# Fitting a nanobody to a helical face of a PadR regulator

A binder that meets a helical surface must cover exposed nonpolar side chains without crowding them, while accommodating the polar and charged groups around them. This problem arose on a PadR family transcriptional regulator from unclassified Candidatus Micrarchaeota, where I54, M55, Y57, L58 and Y61 formed a largely hydrophobic patch, with N52, E14, K62 and K78 around it. The structures were models, so every effect on binding described here is a prediction, not a measurement.

Target sequence: MKAQESKALRRLKESLTTGNLWLSILTLLKKRDCYAYEISPLIKKQFGFEMNLIMGYLVLYKMEADGLISSYHMERKKYYKIIPFGKKQLENGKKLLTSTAARFG

Starting nanobody: QVQLQESGGGLVQAGGSLRLSCAASGSISSINAVGWYRQAPGKLRELVAAIHRDGFTMYADSVKGRFTISRDNAKNTVYLQMNSLKAEDTAVYYCNAYVYRDGESYNYWGQGTQVTVSS

Folding the sequences together gives this model.
């Protein structure tokens, strides 16, 4: 059923979704703090793609190590929160995508 | 298709160590990520450690500093070294492999291995 789109377009879609989960995750966390189990269904609802659970955890761990988010525990759940550097990086990422798209004419 | 076989579980006294193995039927280098989950009776399954094909690792806070995940590509095996074991680590441990290929995601699960930590 996906045979009608080119491999090149599919690779672009993958790069903008599963290949850059941090964009989608930061967009969700900008709205409110989340714990990991609720991120996958929220991504599906807002962005229309499935987030793999292991990859989601790996990405969250790396995002925290990179200073984009922080975490805290509440009622035996680990919540994630976007922090100022993460907000700035999200805006920079959106600007990069917008300007790049404009250069294609 | 990827088939996973866990081994290395058993009964151990608190403070002891165990090494779990997750042997894969195909080349482990083609698997995007491998994770170890655990599930205790009456609790939800939780991810305790994962390793990406690029070598990046993560650990749950409850096991950080005590557990180490590693990969041996020559043996197509992922290991979970569990040190300083606590009663709270008692659970069935499952290996999960994530494969992303041609726009499709695949998850493969082992059957699990029991770890019991006596106090």

Residues are numbered sequentially along each chain, not by an antibody scheme. All mutations were in the nanobody, and each variant was built from the current lead, initially the starting design.

## Y98->R and G103->K

In CDR3, Y98 lay against target N52 and M55, and the backbone of G103 hydrogen-bonded to target E14. With both replaced by basic residues, predicted binding was far weaker than that of the current lead. The variant could not be placed reliably on the target, and the loss could not be divided between the mutations from this comparison.

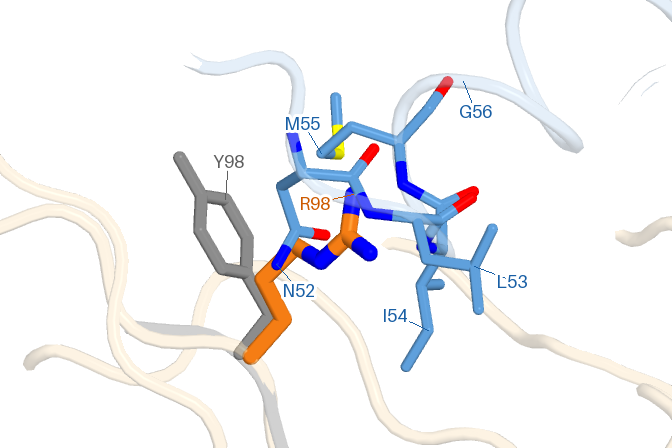
Y98->R is laid onto the earlier design's pose near target N52, I54 and M55, with the old side chain gray, the new one orange and target residues blue. In every panel, a dashed line is a polar contact in that particular model; some don't hold up in repeat predictions, and the text doesn't count them.

## G103->K

The glycine whose backbone bonded to target E14 was next changed to lysine alone. With this mutation present, the nanobody's hold was predicted to loosen. The pose was uncertain, but lysine may have been repelled by nearby target R10. Since the loss was smaller than with the pair, Y98->R probably did harm of its own.

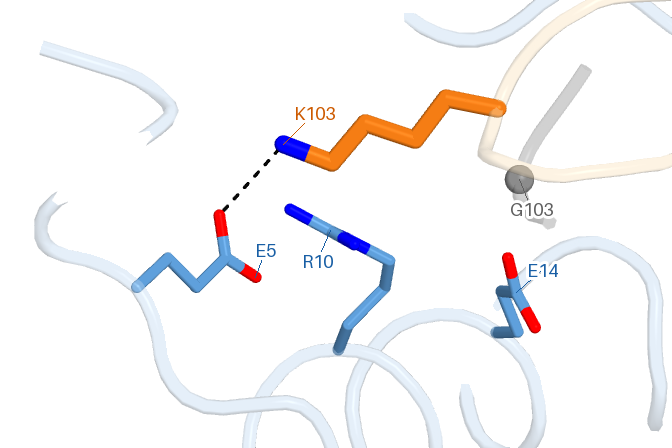
G103->K is shown with target E5, R10 and E14.

## A33->M

A33 in CDR1 only grazed target I54, M55 and L58. Benchmarked against the current lead, the methionine variant ranked far lower for predicted binding. No dependable pose emerged. The light contact of alanine may have concealed a space too tight for a long side chain.

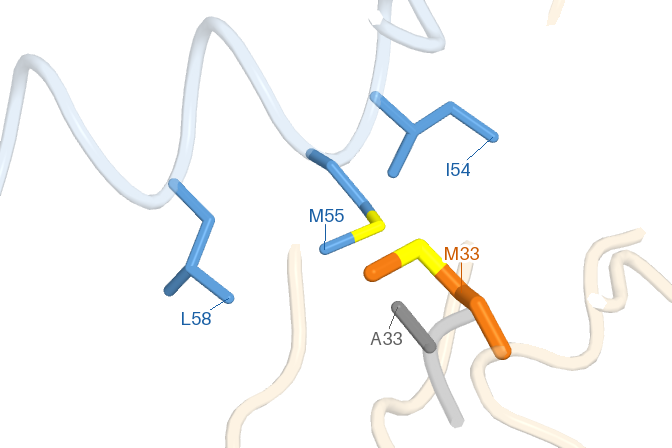
A33->M is shown with target I54, M55 and L58.

## H52->F and F56->Q

In CDR2, H52 rested on target M55 and L58, while F56 covered target L58, Y61 and K62. Computed binding of the double variant was weaker than that of the current lead. Its placement was unreliable, leaving no contacts to show whether the phenylalanine, the glutamine or both were responsible.

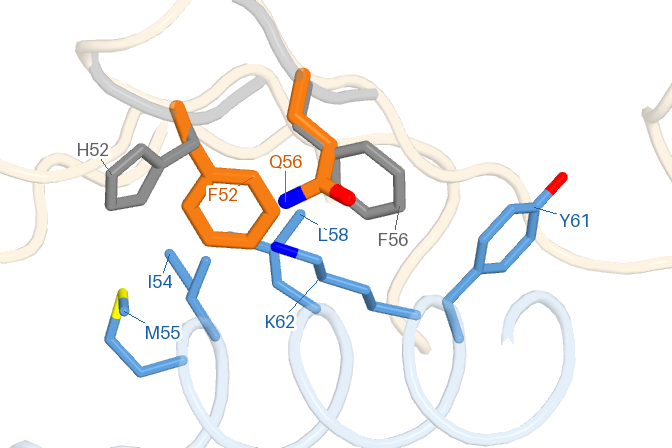
H52->F and F56->Q are laid onto the earlier design's pose beside target M55, L58, Y61 and K62.

## H52->I

The histidine against target M55 and L58 was then replaced by isoleucine alone. The modeled hold loosened, and the pose was again uncertain. Nonpolar neighbors did not guarantee that a more hydrophobic residue would help; the flat shape or polar nitrogens of histidine may have mattered.

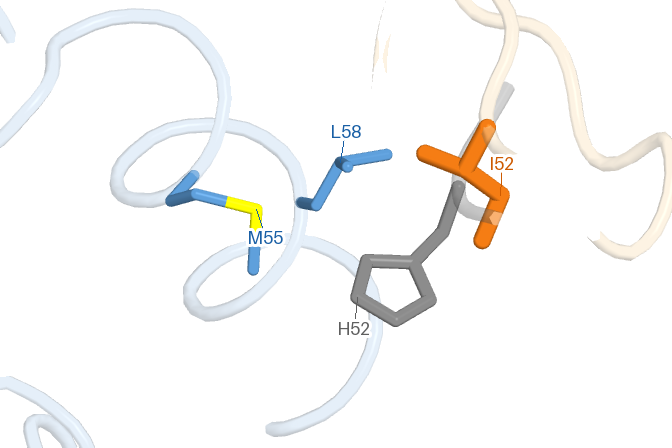
H52->I is shown with target M55 and L58.

## M58->F

Nanobody M58 in CDR2 spanned target Y57, L58 and Y61. The phenylalanine variant ranked about equally with the current lead for predicted binding and was not kept. Its ring retained only the contact with Y57, suggesting that aromatic packing there roughly offset the lost reach of methionine.

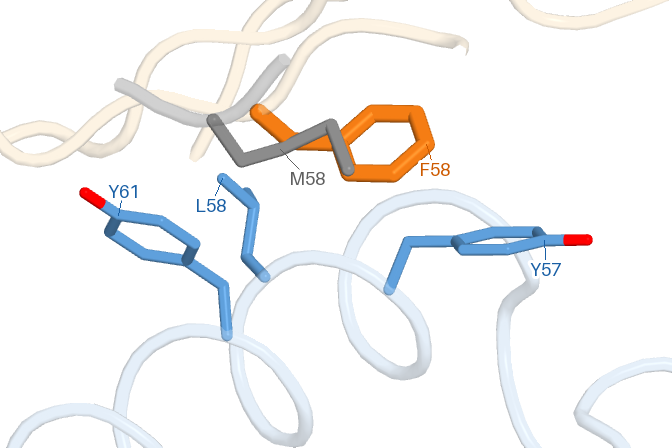
M58->F is shown with target Y57, L58 and Y61.

## A50->L

The methyl group of A50 in CDR2 sat against target L58. For the leucine variant, predicted binding was far weaker than that of the current lead. No trustworthy pose was found. Alanine probably already filled the available space, so that a larger residue held the surfaces apart.

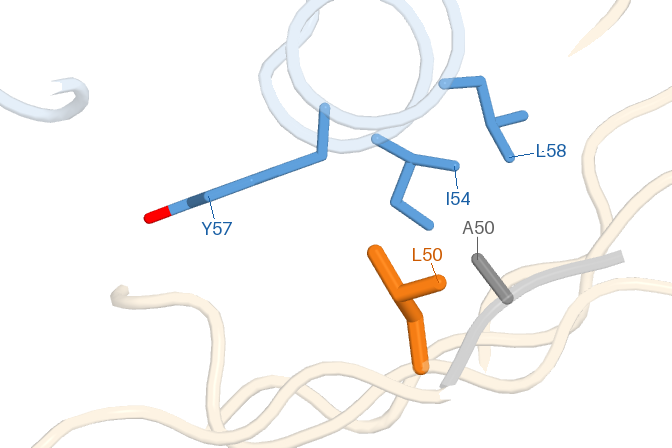
A50->L is shown with target I54, Y57 and L58.

## F56->L and N107->D

F56 touched target L58, Y61 and K62, and N107 in CDR3 hydrogen-bonded to target N52. With both mutations present, the predicted hold stayed about the same, and neither was adopted. L56 kept L58 and K62 but lost Y61, while D107 preserved the hydrogen bond, which a carboxylate can accept from an amide.

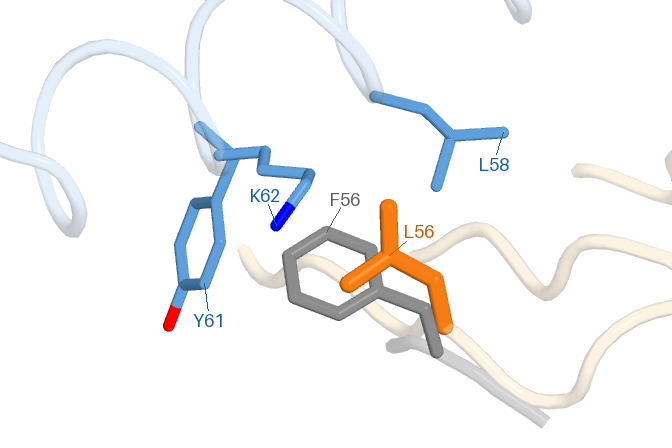
F56->L is shown with target L58, Y61 and K62.

## G35->T

G35 in CDR1 made only faint contact with target I54. Against the current lead, the threonine variant ranked lower for computed binding. Its pose was poorly defined. A branched side chain where there had been none may have intruded on the room that I54 needed.

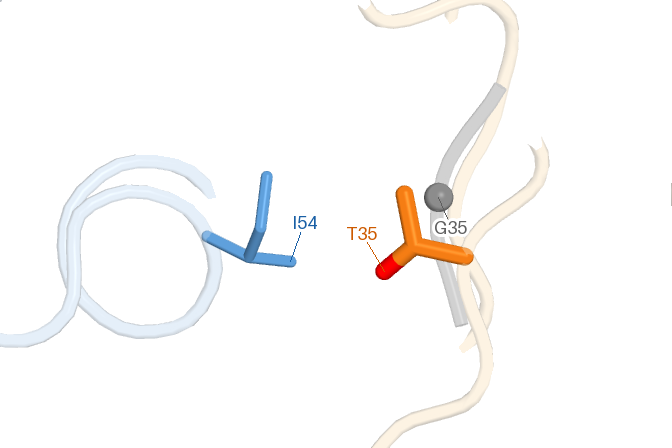
G35->T is shown with target I54.

## V34->Y

The neighboring V34 likewise just brushed target I54. Predicted binding of the tyrosine variant was on par with that of the current lead, which remained in place. The contact stayed marginal despite the added bulk, probably because this side chain pointed away from the target.

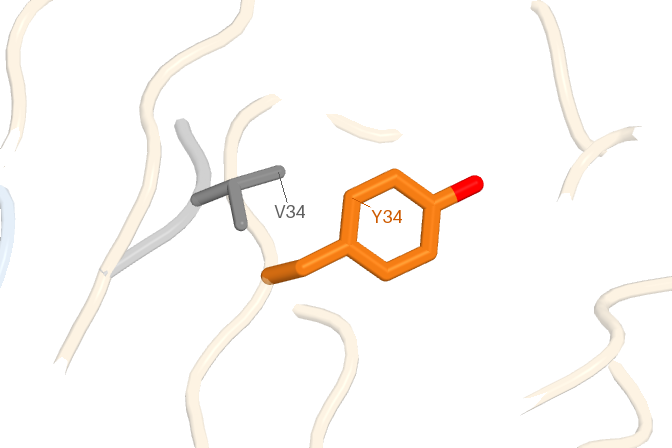
V34->Y is shown with no target residue close enough to be drawn.

## G103->D

G103, with its backbone bond to target E14, was now changed to aspartate. The modeled hold was essentially unchanged, and glycine was retained. D103 lay against target R10 and formed a salt bridge with it, apparently an even trade for the E14 bond. That basic neighbor could explain why aspartate was tolerated and lysine was not.

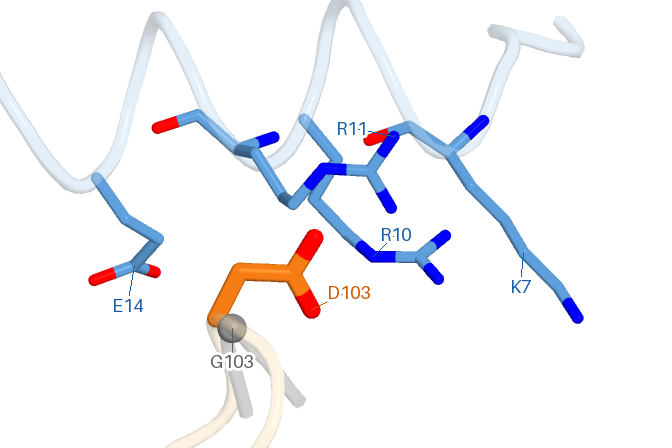
G103->D is shown near target K7, R10, R11 and E14, with the old binder laid onto the new pose.

## M58->Y

The methionine across target Y57, L58 and Y61 was replaced by tyrosine. This variant ranked higher for predicted binding and became the current lead. Unlike phenylalanine, Y58 kept all of those partners. Elsewhere, nanobody Y100 gained contact with target T18, and F56 lost target Y61. The hydroxyl may have helped seat the ring across the patch, although no hydrogen bond was identified for it.

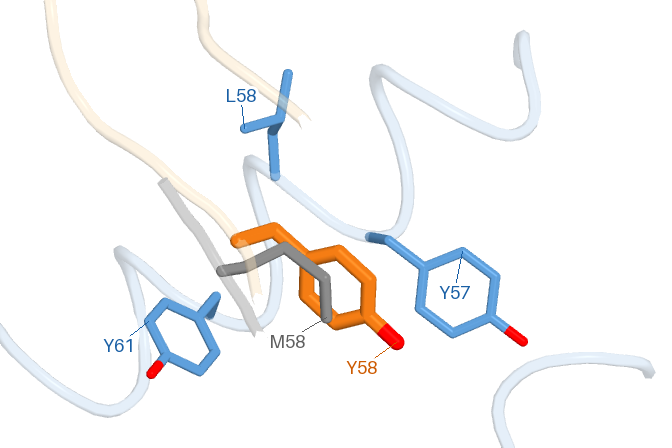
M58->Y is shown with target Y57, L58 and Y61.

## N32->T

N32 in CDR1 had no consistent contact with the target. Predicted binding of the threonine variant was stronger than that of the current lead, so the mutation joined M58->Y. T32 only skimmed target M55, but nanobody D61 now packed against target K78, and Y100 hydrogen-bonded to target E14 while leaving T18. The benefit may have been indirect, through a small adjustment of the loop or pose.

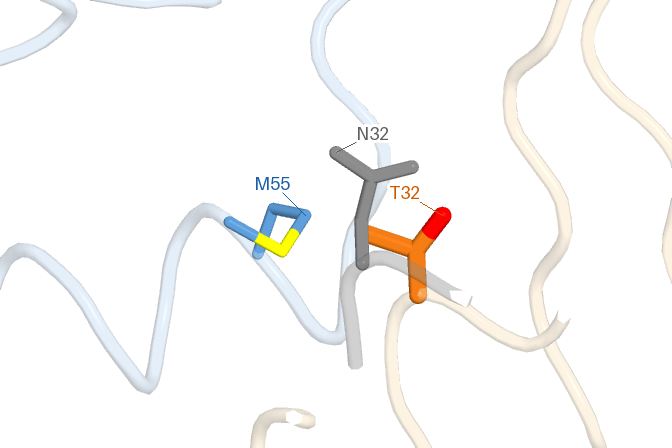
N32->T is shown with target M55.

## I51->V and Y98->T

I51 in CDR2 grazed target L58, and Y98 lay against target N52 and M55. With both shortened, the hold was predicted to loosen greatly. V51 still grazed L58, while T98 hydrogen-bonded to N52 but lost M55, which T32 now contacted. Y100 exchanged target E14 for T18, D61 lost its packing with target K78, and nanobody K64 approached that like-charged lysine. Neither mutation could be blamed alone.

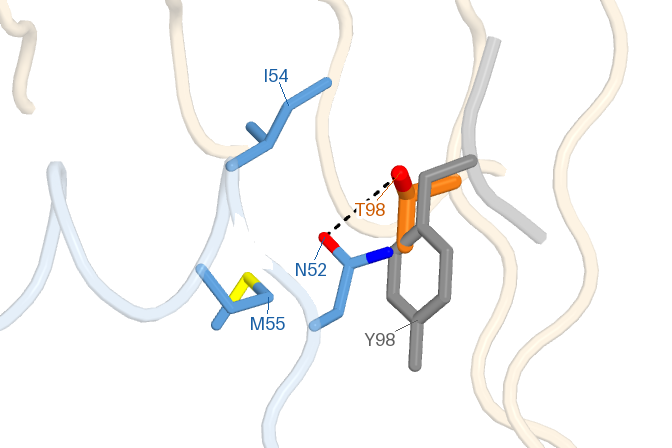
Y98->T is shown with target N52, I54 and M55.

## Y98->D

The tyrosine over target N52 and M55 was next changed to aspartate alone. Benchmarked against the current lead, the variant ranked far lower for predicted binding. D98 touched target N52 and I54 and hydrogen-bonded to N52 and the M55 backbone, but the Y100 bond to target E14 and the D61 packing against target K78 disappeared. The new bonds probably could not repay the cost of removing a ring and stripping water from a charge.

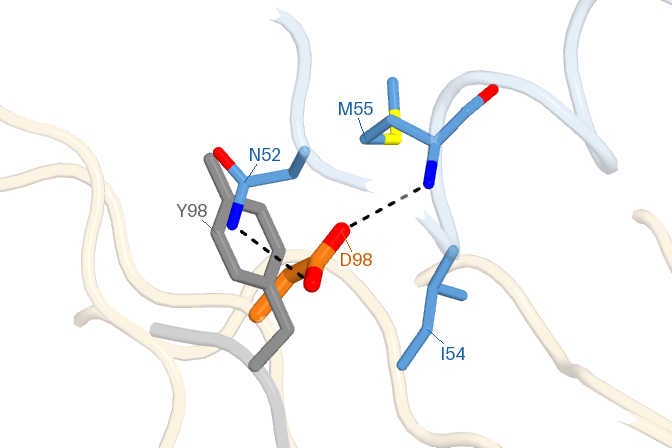
Y98->D is shown with target N52, I54 and M55.

## Y58->W

Nanobody Y58, spanning target Y57, L58 and Y61, was enlarged to tryptophan. Computed binding was far weaker than that of the current lead. W58 reached only Y57. Nanobody L47 picked up target L53, but D61 lost its salt bridge to target K78 and Y100 its bond to target E14. The bulky indole seemed to have shifted the whole interface.

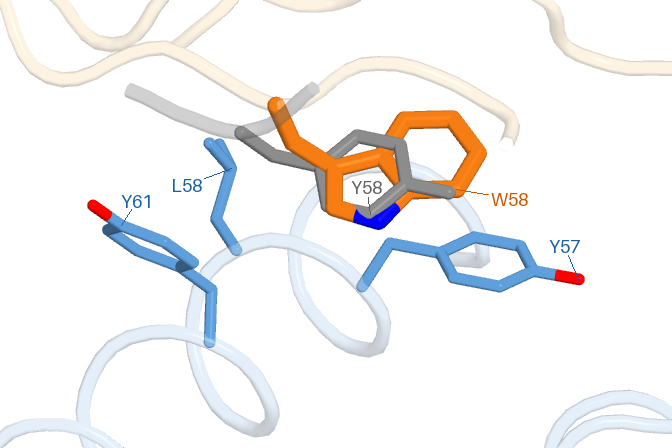
Y58->W is shown with target Y57, L58 and Y61.

## Y98->L

Leucine then replaced the tyrosine against target N52 and M55. The predicted hold loosened, though less than with aspartate. L98 kept both partners, yet Y100 moved toward target T18 and M55 and lost its E14 bond; H52 lost target L58, and D61 its packing with target K78. A nonpolar residue apparently supplied only part of what the broad ring provided.

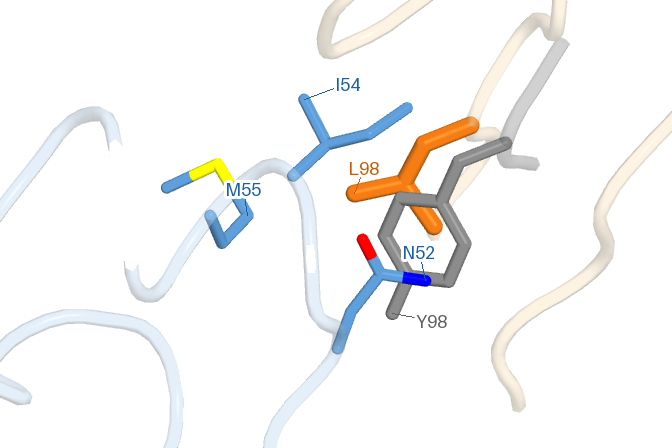
Y98->L is shown with target N52, I54 and M55.

## Y58->H and Y98->N

Y58 covered target Y57, L58 and Y61, and Y98 covered target N52 and M55. With both replaced by smaller polar residues, the variant ranked far below the current lead for predicted binding. H58 retained only Y57, and N98 scarcely reached N52. Nanobody Y37, A50 and H52 lost target I54, L58 and M55, respectively, as A33 and A50 moved onto I54. The mutations together appeared to have unseated the hydrophobic center.

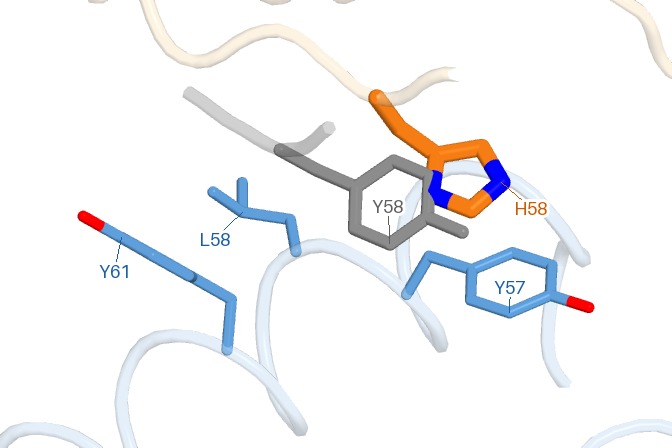
Y58->H is shown with target Y57, L58 and Y61.

## F56->N and Y59->F

In CDR2, F56 by now rested only on target L58, and Y59 brushed target Y61. Predicted binding of the double variant was stronger than that of the current lead, and both mutations were kept. N56 lightly touched target L58 and K62, and F59 still only brushed Y61. These contacts did not explain the gain, and neither mutation was tested alone.

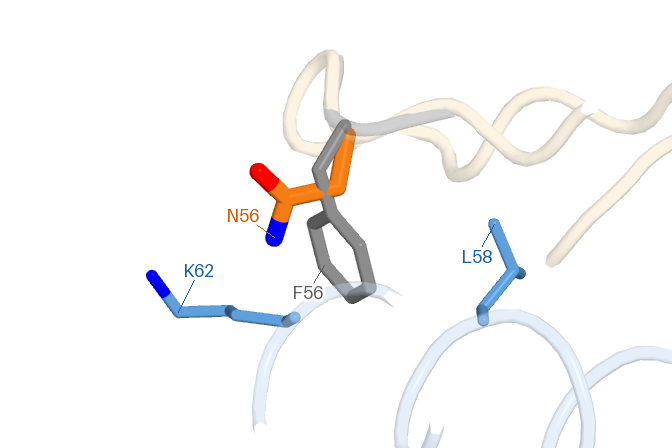
F56->N is shown with target L58 and K62.

## The resulting design

The best design carried N32->T, F56->N, M58->Y and Y59->F. Its predicted binding was far better than that of the starting nanobody, and its interface was modeled with confidence.

Final nanobody: QVQLQESGGGLVQAGGSLRLSCAASGSISSITAVGWYRQAPGKLRELVAAIHRDGNTYFADSVKGRFTISRDNAKNTVYLQMNSLKAEDTAVYYCNAYVYRDGESYNYWGQGTQVTVSS

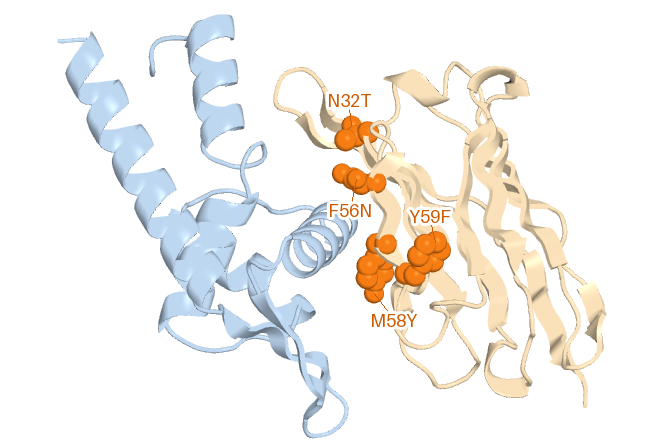
The whole final complex is shown with the target pale blue, the nanobody pale orange and side chains that differ from the start as orange spheres.

## What this target wants from a binder

The predictions favored close coverage of the hydrophobic patch by side chains of matching shape. Tyrosine was preferred at nanobody position 58, across target Y57, L58 and Y61, and at 98, over target N52 and M55. H52 covered target M55 and L58, with A50 against L58. Nanobody Y37, L47 and N96 met target I54, although these positions were never varied.

At the rim, the favored model paired nanobody Y100 with target E14 through a hydrogen bond, and D61 with target K78 and H73 through a salt bridge and a hydrogen bond. Threonine was favored at nanobody position 32, and position 56 did not need a ring in the company of Y58 and F59.

The predictions argued against added bulk at nanobody positions 33, 35 and 50, isoleucine at 52, tryptophan at 58, lysine at 103, and loss of the ring at 98, even in exchange for new hydrogen bonds.